A minibinder against a YgjP-like metallopeptidase domain

The surface covered by this 63-residue minibinder, on a YgjP-like metallopeptidase domain-containing protein from Leptotrichiaceae, had three main parts: an exposed strand edge, a helix bearing aromatic and lysine side chains, and a hydrophobic patch on a small sheet.

Target sequence: MKILGYEIERKRVKNINVRIRQDGSVYISAPLNLHEKYIEDFLIKKRDWIEKNVSTFKKFTNAKNNLELYTDTSFILYLGKIYTLRVFQSQKFLININENVVEIHTDKVDKESIKNIVYTKIYYANAKILFKKRMDYYLNLTNNGSIKELRLSVMKTKWGICTPAKRKITLNIELMKKSLTEIDSVIIHEIAHLVHPNHSKDFYLYIDKYFKNYKEINKKLNKIL

Starting binder: MRFELEVENRKGDKLRMDVKSADQVPAIVAALQEQGSVRSVRVYDADDPSRPPLAELNFPPPR

Backbone model:
């Protein structure tokens, strides 16, 4: 059926779902029992947003075939941006990061070797510089002096850890996948534990002095890890 | 390989995009971020959407 020029299919779904197909056409699924009026009201309210994203998508649907990758296609995240990872078997080691592509030239191209290169040569190497720079910035901004140790680690369940008595902060290397704003939100969070050991109202009021929108950013960040 | 992008705006509305080529994904995601209204993008393997996303990006509000 069609409503306001959009093709609608009724399915066993909870909500109206909007999908832009590979050809740029819009496909909508709707709950089996939802009255047609509610579908129409939804589309009236969302039409500008749907069409904006159709326009954005169509800019890229006519890209030429990019046919030859030397290994499996995958993605890496770096500082809140997504890149296509391209791996080339070579006797010479090289990493090149451009706008949309990270290229790795290496003699061992198995998945474990590539993961090790990404975590050591891209994440850890850059985290050492960036996390210290941002930590020092916020320590100075909050007038908290210095910490005794900044440690970097790969952690499965936490973005950061503060041991206030030792003035030690550990930051997760996985933060190198996140935007600078998200990284800063974790850093200010751990610095705030130097002053407020618990997640009290005072803890959040303290952070709000130095970092805007903390709760929204932190909520989205913790939902993903 | 084919990909599905889940796009969420700051009002909480969601839509999905079917992307055929991996090489298109970074450029589309960057353009979505430049809109300013997009809060997050998740990238799925279209052949196995029950798996966790291949990538998840949040776009904090502009300064």
């Amino acid at each position: 059926m069609k409503i306001l020029g959009y093709e609608i299919e009724r399915k066993r779904v909870k909500n109206i779902n909007v999908r832009i197909r590979q050809d740029g056409s819009v496909y909508i699924s709707a709950p089996l029992n939802l009255h047609e009026k509610y579908i129409e009201d939804f589309l009236i309210k969302k039409r500008d947003w749907i069409e904006k994203n159709v326009s954005t998508f169509k800019k890229f649907t006519n890209a030429k075939n990019n046919l030859e990758l030397y290994t499996d296609t995958s993605f890496i995240l770096y500082l809140g941006k997504i890149y296509t990872l391209r791996v080339f078997q070579s006797q010479k080691f090289l990493i090149n990061i451009n706008e949309n592509v990270v290229e790795i030239h290496t003699d061992k191209v198995d998945k474990e070797s590539i993961k090790n290169i990404v975590y050591t040569k891209i994440y850890y190497a850059n985290a050492k510089i960036l996390f210290k720079k941002r930590m020092d910035y916020y320590l100075n901004l909050t007038n908290n002096g210095s910490i005794k140790e900044l440690r970097l680690s790969v952690m499965k369940t936490k973005w950061g850890i503060c041991t206030p008595a030792k003035r030690k902060i550990t930051l997760n290397i996985e933060l190198m996948k996140k935007s600078l704003t998200e990284i800063d939100s974790v850093i200010i969070h751990e610095i705030a534990h130097l002053v407020h050991p618990n997640h009290s109202k005072d803890f959040y009021l303290y952070i709000d002095k130095y970092f805007k929108n903390y709760k929204e950013i932190n909520k989205k960040l913790n939902k993903i890890l | 390989m084919r990909f599905e992008l889940e796009v969420e705006n700051r009002k909480g509305d969601k839509l999905r995009m079917d992307v055929k080529s991996a090489d298109q994904v970074p450029a589309i995601v960057a353009a979505l971020q430049e809109q300013g209204s997009v809060r997050s993008v998740r990238v799925y393997d279209a052949d196995d959407p029950s798996r966790p996303p291949l990538a998840e990006l949040n776009f904090p509000p502009p300064r």

All structures were computed, and every effect described here rests on a model's assessment of the interface, with nothing measured.

At the start, R16 and D18 in the binder's second strand paired backbone to backbone with target V18 and I20. Binder L15 and M17 lay between that strand edge and the target helix. The binder's own helix reached from target T56, F57 and F60 across to the sheet patch at F75 and I82.

Trial 1 introduced N9Y/A22Q/V25E into the starting design and produced a large loss in predicted binding. N9, in the binder's first strand, had rested on target W49, while the helix residues A22 and V25 had covered target F75. The variant could not be placed with confidence. A charged glutamate beside F75 may have been costly to bury, but no swap was tested alone, and all were dropped.

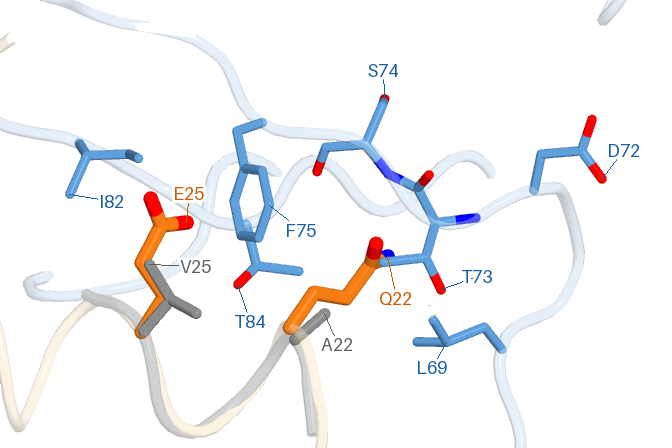
A22Q and V25E, laid onto the earlier pose near target T73, F75 and T84, with old side chains gray, new ones orange and target residues blue. Here and below, any dashes link polar atoms that lie close in one sampled model; some don't hold up in repeat predictions, and the text doesn't count them.

When trial 2 introduced D23G/Q24Y/A31L into the binder helix, predicted binding stayed about the same. Glycine gave up the salt bridge from D23 to target R86. Tyrosine exchanged a hydrogen bond to the backbone of target F60 for packing against F60 and L67, and leucine reached target K59 as well as F60. Added nonpolar contact may have offset the lost polar bonds. The starting design was retained.

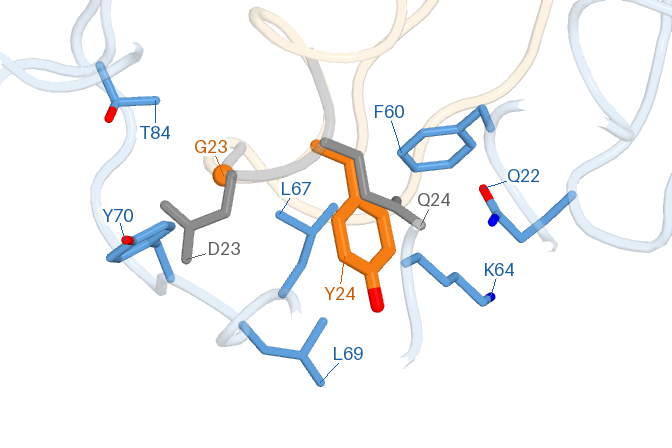
Q24Y and D23G with target F60, L67, Y70 and T84.

In trial 3, E4K/L32F/L57F was predicted to be strongly unfavorable for binding. Binder E4 had formed a salt bridge with target R19, L32 had met target T56, and L57 had lain against target L77, K81 and I82. No reliable pose emerged, so repulsion between lysine and R19, or crowding by either new ring, remained conjecture.

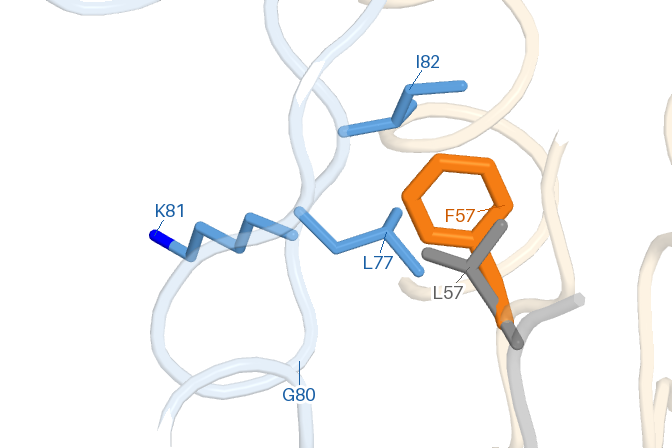
L57F, laid onto the earlier pose beside target L77, K81 and I82.

Predicted affinity following D18Q/A27S/P60Q in trial 4 decreased relative to the starting design. Binder D18 had made a salt bridge with target R19, A27 had touched target F60, and the loop residue P60 had met target T181 and I217. The variant's placement was uncertain. Glutamine cannot supply the charge that paired with R19, which was one plausible cost.

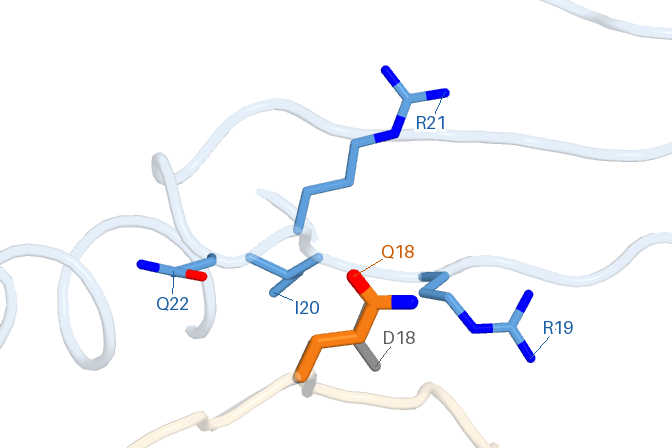
D18Q with target R19, I20, R21 and Q22.

Introduced into the starting design in trial 5, P26I/A31G/S37D produced a gain in predicted binding. In the binder helix, isoleucine kept proline's contacts with target I82, Y83 and N100 and added F75 and T84, while glycine largely withdrew from target F60. In the following loop, serine had only grazed target K52, whereas aspartate formed a salt bridge with it and lay against W49. Fuller hydrophobic cover and the new charge pair could each have helped. This became the best design so far.

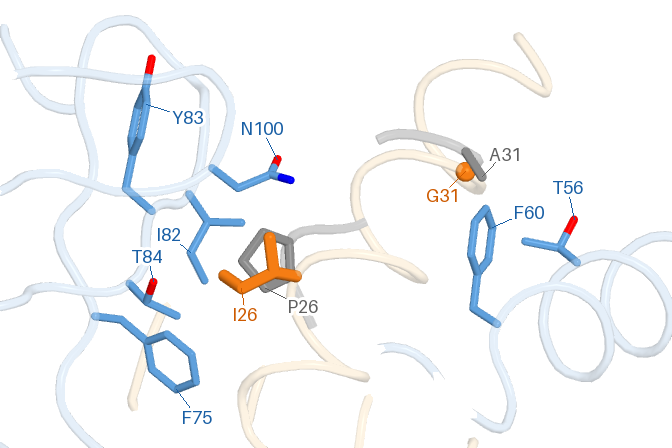
P26I and A31G with target F60, F75, I82, Y83 and T84.

When M17Y alone was introduced in trial 6, modelled binding weakened sharply. The binder's methionine had fitted among target I20, N53 and F57, where strand meets helix, and the tyrosine variant had no dependable pose. This recess probably accepted a slim, flexible side chain more readily than a rigid ring tipped with a hydroxyl.

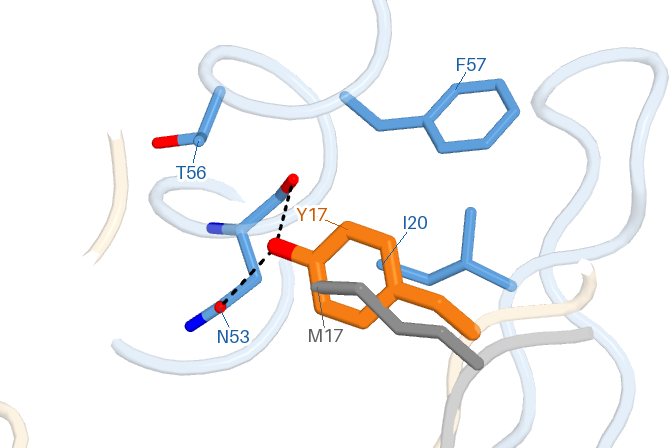
M17Y with target I20, N53, T56 and F57.

In trial 7, D18P/D23E/R39K was strongly unfavorable for predicted binding. Proline at binder position 18 still touched target R21 and Q22 but lost both the salt bridge to R19 and the backbone hydrogen bond to I20. E23 lost aspartate's contacts with target K64 and N65, and K39, in the third strand, lost arginine's salt bridge to target E216. Proline has no amide hydrogen to donate, making disrupted strand pairing a likely contributor.

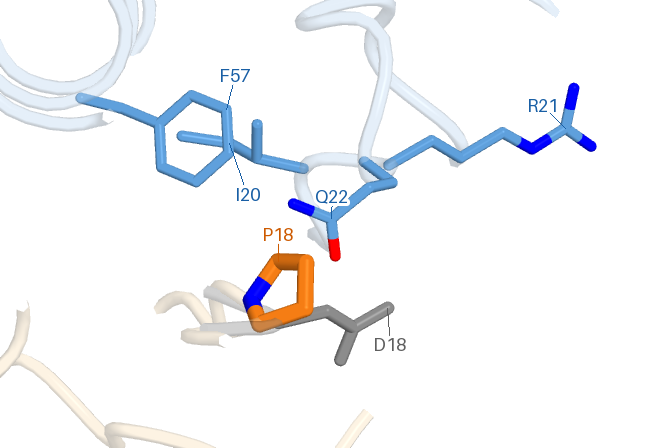
D18P near target I20, R21, Q22 and F57, with the old binder laid onto the new pose.

Computed affinity following D18N/V29I/P61A in trial 8 decreased against the best design so far. Asparagine preserved the backbone bond to target I20, but offered R19 a hydrogen bond in place of a salt bridge. Binder I29 only brushed target I82, where valine had packed, and A61 lost proline's contacts with target N213 and E216. The result was consistent with a preference for aspartate at position 18, without isolating it.

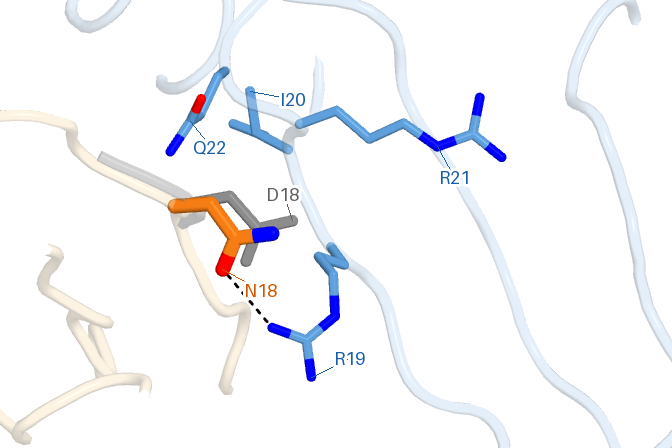
D18N with target R19, I20, R21 and Q22.

Introduced into the best design so far in trial 9, A22P produced no net change in predicted binding. Alanine had rested on target F75, and proline touched both S74 and F75. Proline is often tolerated at the start of a helix, which may explain why it cost nothing evident here. The swap was not kept.

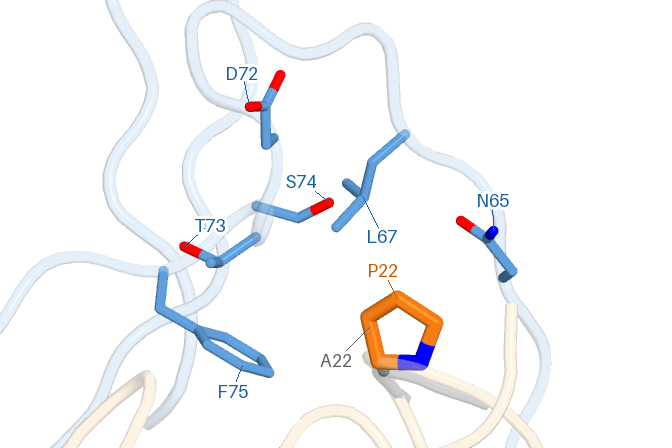
A22P with target T73, S74 and F75.

When trial 10 introduced F3W/N9L/A22Y, predicted binding weakened greatly. In the binder's first strand, tryptophan failed to keep phenylalanine's contact with target F75, while L9 stayed on target W49. Y22 met target L77 and I82 instead of F75, and the binder shifted, losing the salt bridge between its E8 and target K220. The larger aromatics may have fitted poorly in the earlier arrangement.

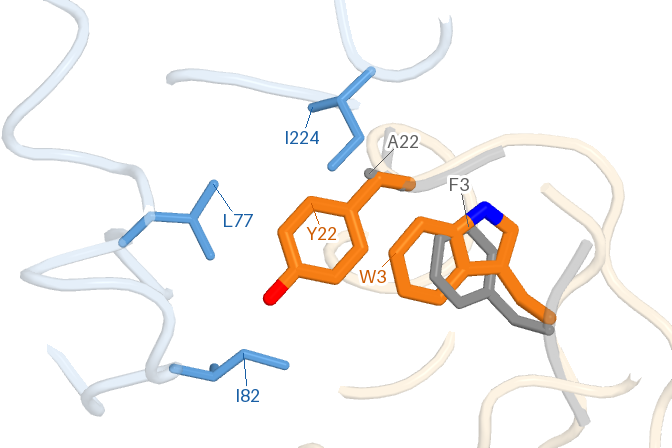
A22Y and F3W near target L77, I82 and I224, with the old binder laid onto the new pose.

In trial 11, L15M/Q33R/N58H was favorable for predicted binding. Methionine retained leucine's contacts with target V18, W49 and N53 and also reached I20 and I50. Binder position 33 had no lasting contact before or after, and H58, in the fourth strand, gave up a hydrogen bond to target E182. Elsewhere, binder Q35 gained hydrogen bonds to target K52 and N53. Closer engagement of the target helix may have outweighed the losses, though no single swap could be credited. All three were carried forward.

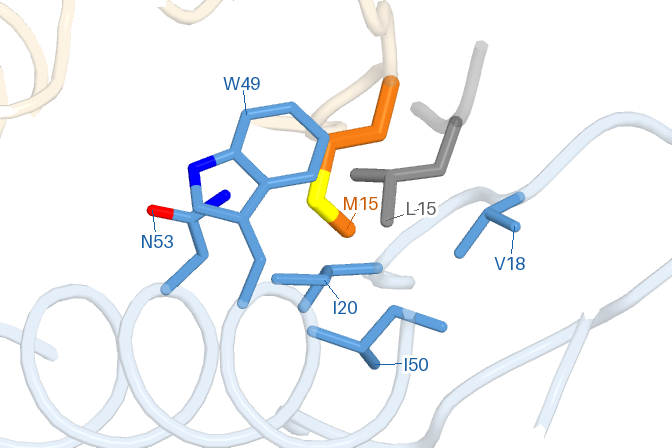
L15M with target V18, I20, W49, I50 and N53.

Predicted affinity following K14R in trial 12 was maintained. At this position in the binder's second strand, lysine and arginine alike only skimmed target W49. Exchanging one long cation for another apparently mattered little at so marginal a contact, and lysine stayed.

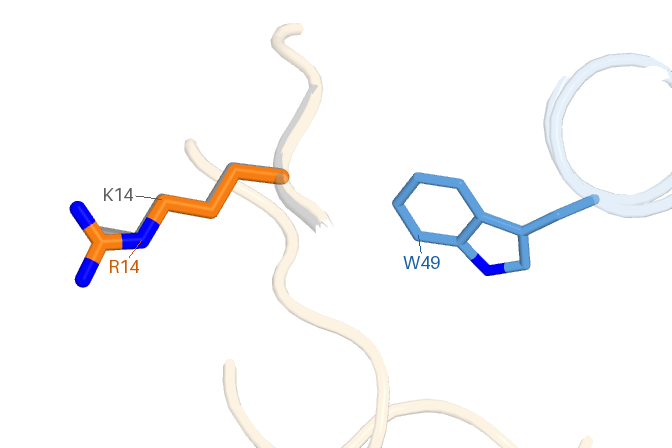
K14R near target W49, with the old binder laid onto the new pose.

Introduced into the best design so far in trial 13, I26K/L32F/L54V produced a large loss in computed binding. By then binder I26 had no stable target contact, and neither did its replacement or either residue at position 54. Phenylalanine at 32 touched target N53 in addition to leucine's partner, T56. The pose moved, and binder I28 left target F60. The ring may have displaced the binder helix, but the contacts did not settle the cause.

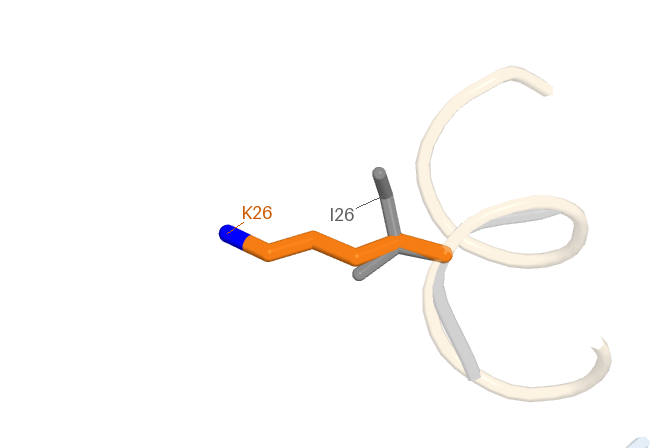
I26K, with the old binder laid onto the new pose and no target residue near enough to draw.

When D23E was introduced alone in trial 14, predicted binding improved. Aspartate had lain against target K64 and N65. With glutamate the binder took a shifted pose, in which E23 packed against target L77 and formed a salt bridge with K178. Binder F3 and A22 now met target I82, and V25 met F75. The extra methylene plausibly helped the same charge reach a new partner. The swap, earlier discarded along with its companions in trial 7, was kept.

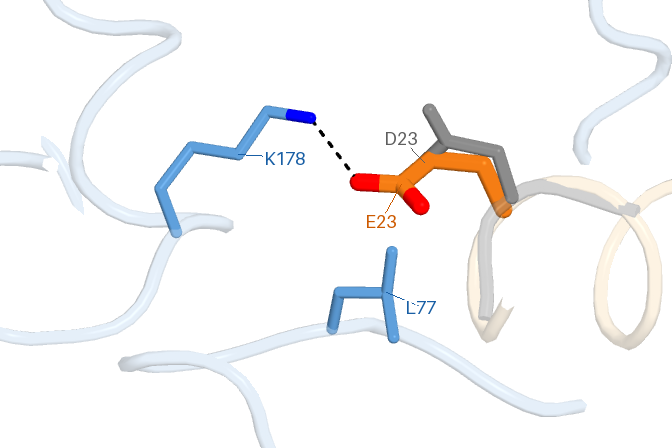
D23E near target L77 and K178, with the old binder laid onto the new pose.

In trial 15, N9W/D18E/Q24S was predicted to be strongly unfavorable for binding. Tryptophan extended the contact at binder position 9 from target W49 to N53 and F57. E18 kept the backbone bond to target I20 but, despite its charge, lost the salt bridge to R19. Serine lost glutamine's hydrogen bonds to target T61. Binder M17 also parted from target N53, so intrusion by the indole may have compounded the loss of polar bonds.

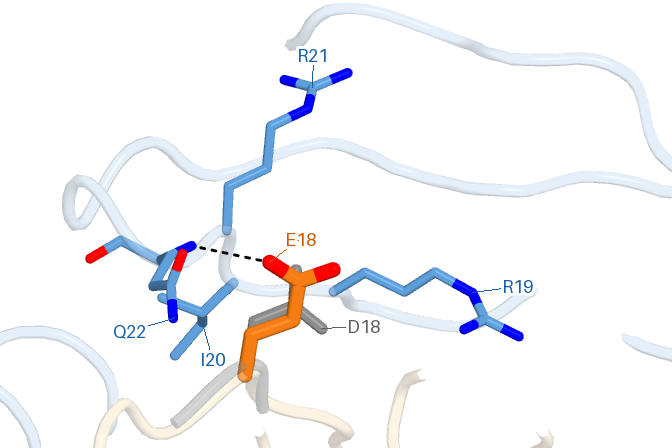
D18E with target R19, I20, R21 and Q22.

Modelled affinity following K20H/L32G/L57Y in trial 16 fell steeply against the best design so far. The binder's loop histidine hydrogen-bonded to target Q22, which lysine had scarcely reached, but G32 lost leucine's contact with target T56. Tyrosine at 57 kept target F75 while trading T73, S74 and T84 for packing and a hydrogen bond at I82. The binder moved, and its E23 left target L77. The new bonds apparently could not repay the disturbed packing, and glycine may also have loosened the helix.

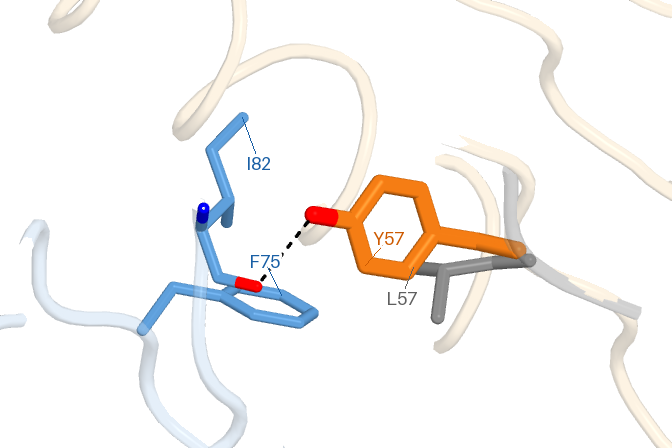
L57Y near target F75 and I82, with the old binder laid onto the new pose.

Introduced into the best design so far in trial 17, M15L/V29A/H58N produced a gain in predicted binding. The restored leucine held target V18, W49 and N53 but gave up I20 and I50. A29 touched target F75 as valine had, and position 58 remained in glancing contact with target T73. Binder V7 and V38 newly closed against target W49, which may have helped; the swapped residues' own contacts did not explain the gain. The swaps were kept, so methionine's longer reach had proved dispensable.

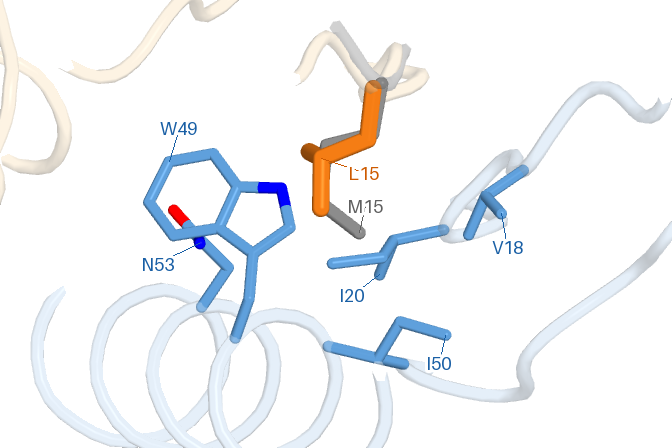
M15L with target V18, I20, W49, I50 and N53.

This design was the best overall. It differed from the start by D23E/P26I/V29A/A31G/Q33R/S37D and was predicted to bind far better, through a confidently modelled interface.

Final binder: MRFELEVENRKGDKLRMDVKSAEQVIAIAAGLREQGDVRSVRVYDADDPSRPPLAELNFPPPR

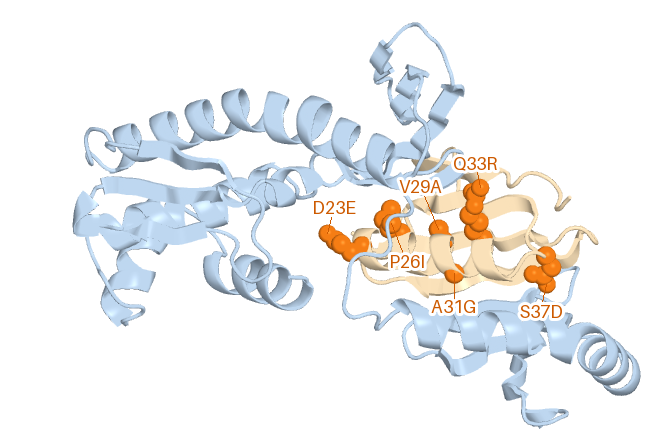
The final complex, with the target pale blue, the binder pale orange and side chains that differ from the start as orange spheres.

At the target's strand edge, the predictions favored backbone pairing through binder R16 and D18, with E4 and D18 countering target R19. Every variant lacking aspartate at 18 fared worse, although each carried other swaps. Along the target helix, they favored aliphatic side chains at binder 15, 28 and 32, methionine at 17, and the acids D13 and D37 opposite target K46 and K52.

Over target F75 and I82, the favored design spread a nonpolar face from binder F3, A22, V25, I26, A29 and L57. Around it, binder E23 paired with target K178, and R33 bonded to the backbone of target D72 and T73. The predictions argued directly against tyrosine at binder 17. On the weaker evidence of combined swaps, they also disfavored proline in the pairing strand, charge at 25 or 26, larger residues at 9, and replacing the leucines at 32 and 57.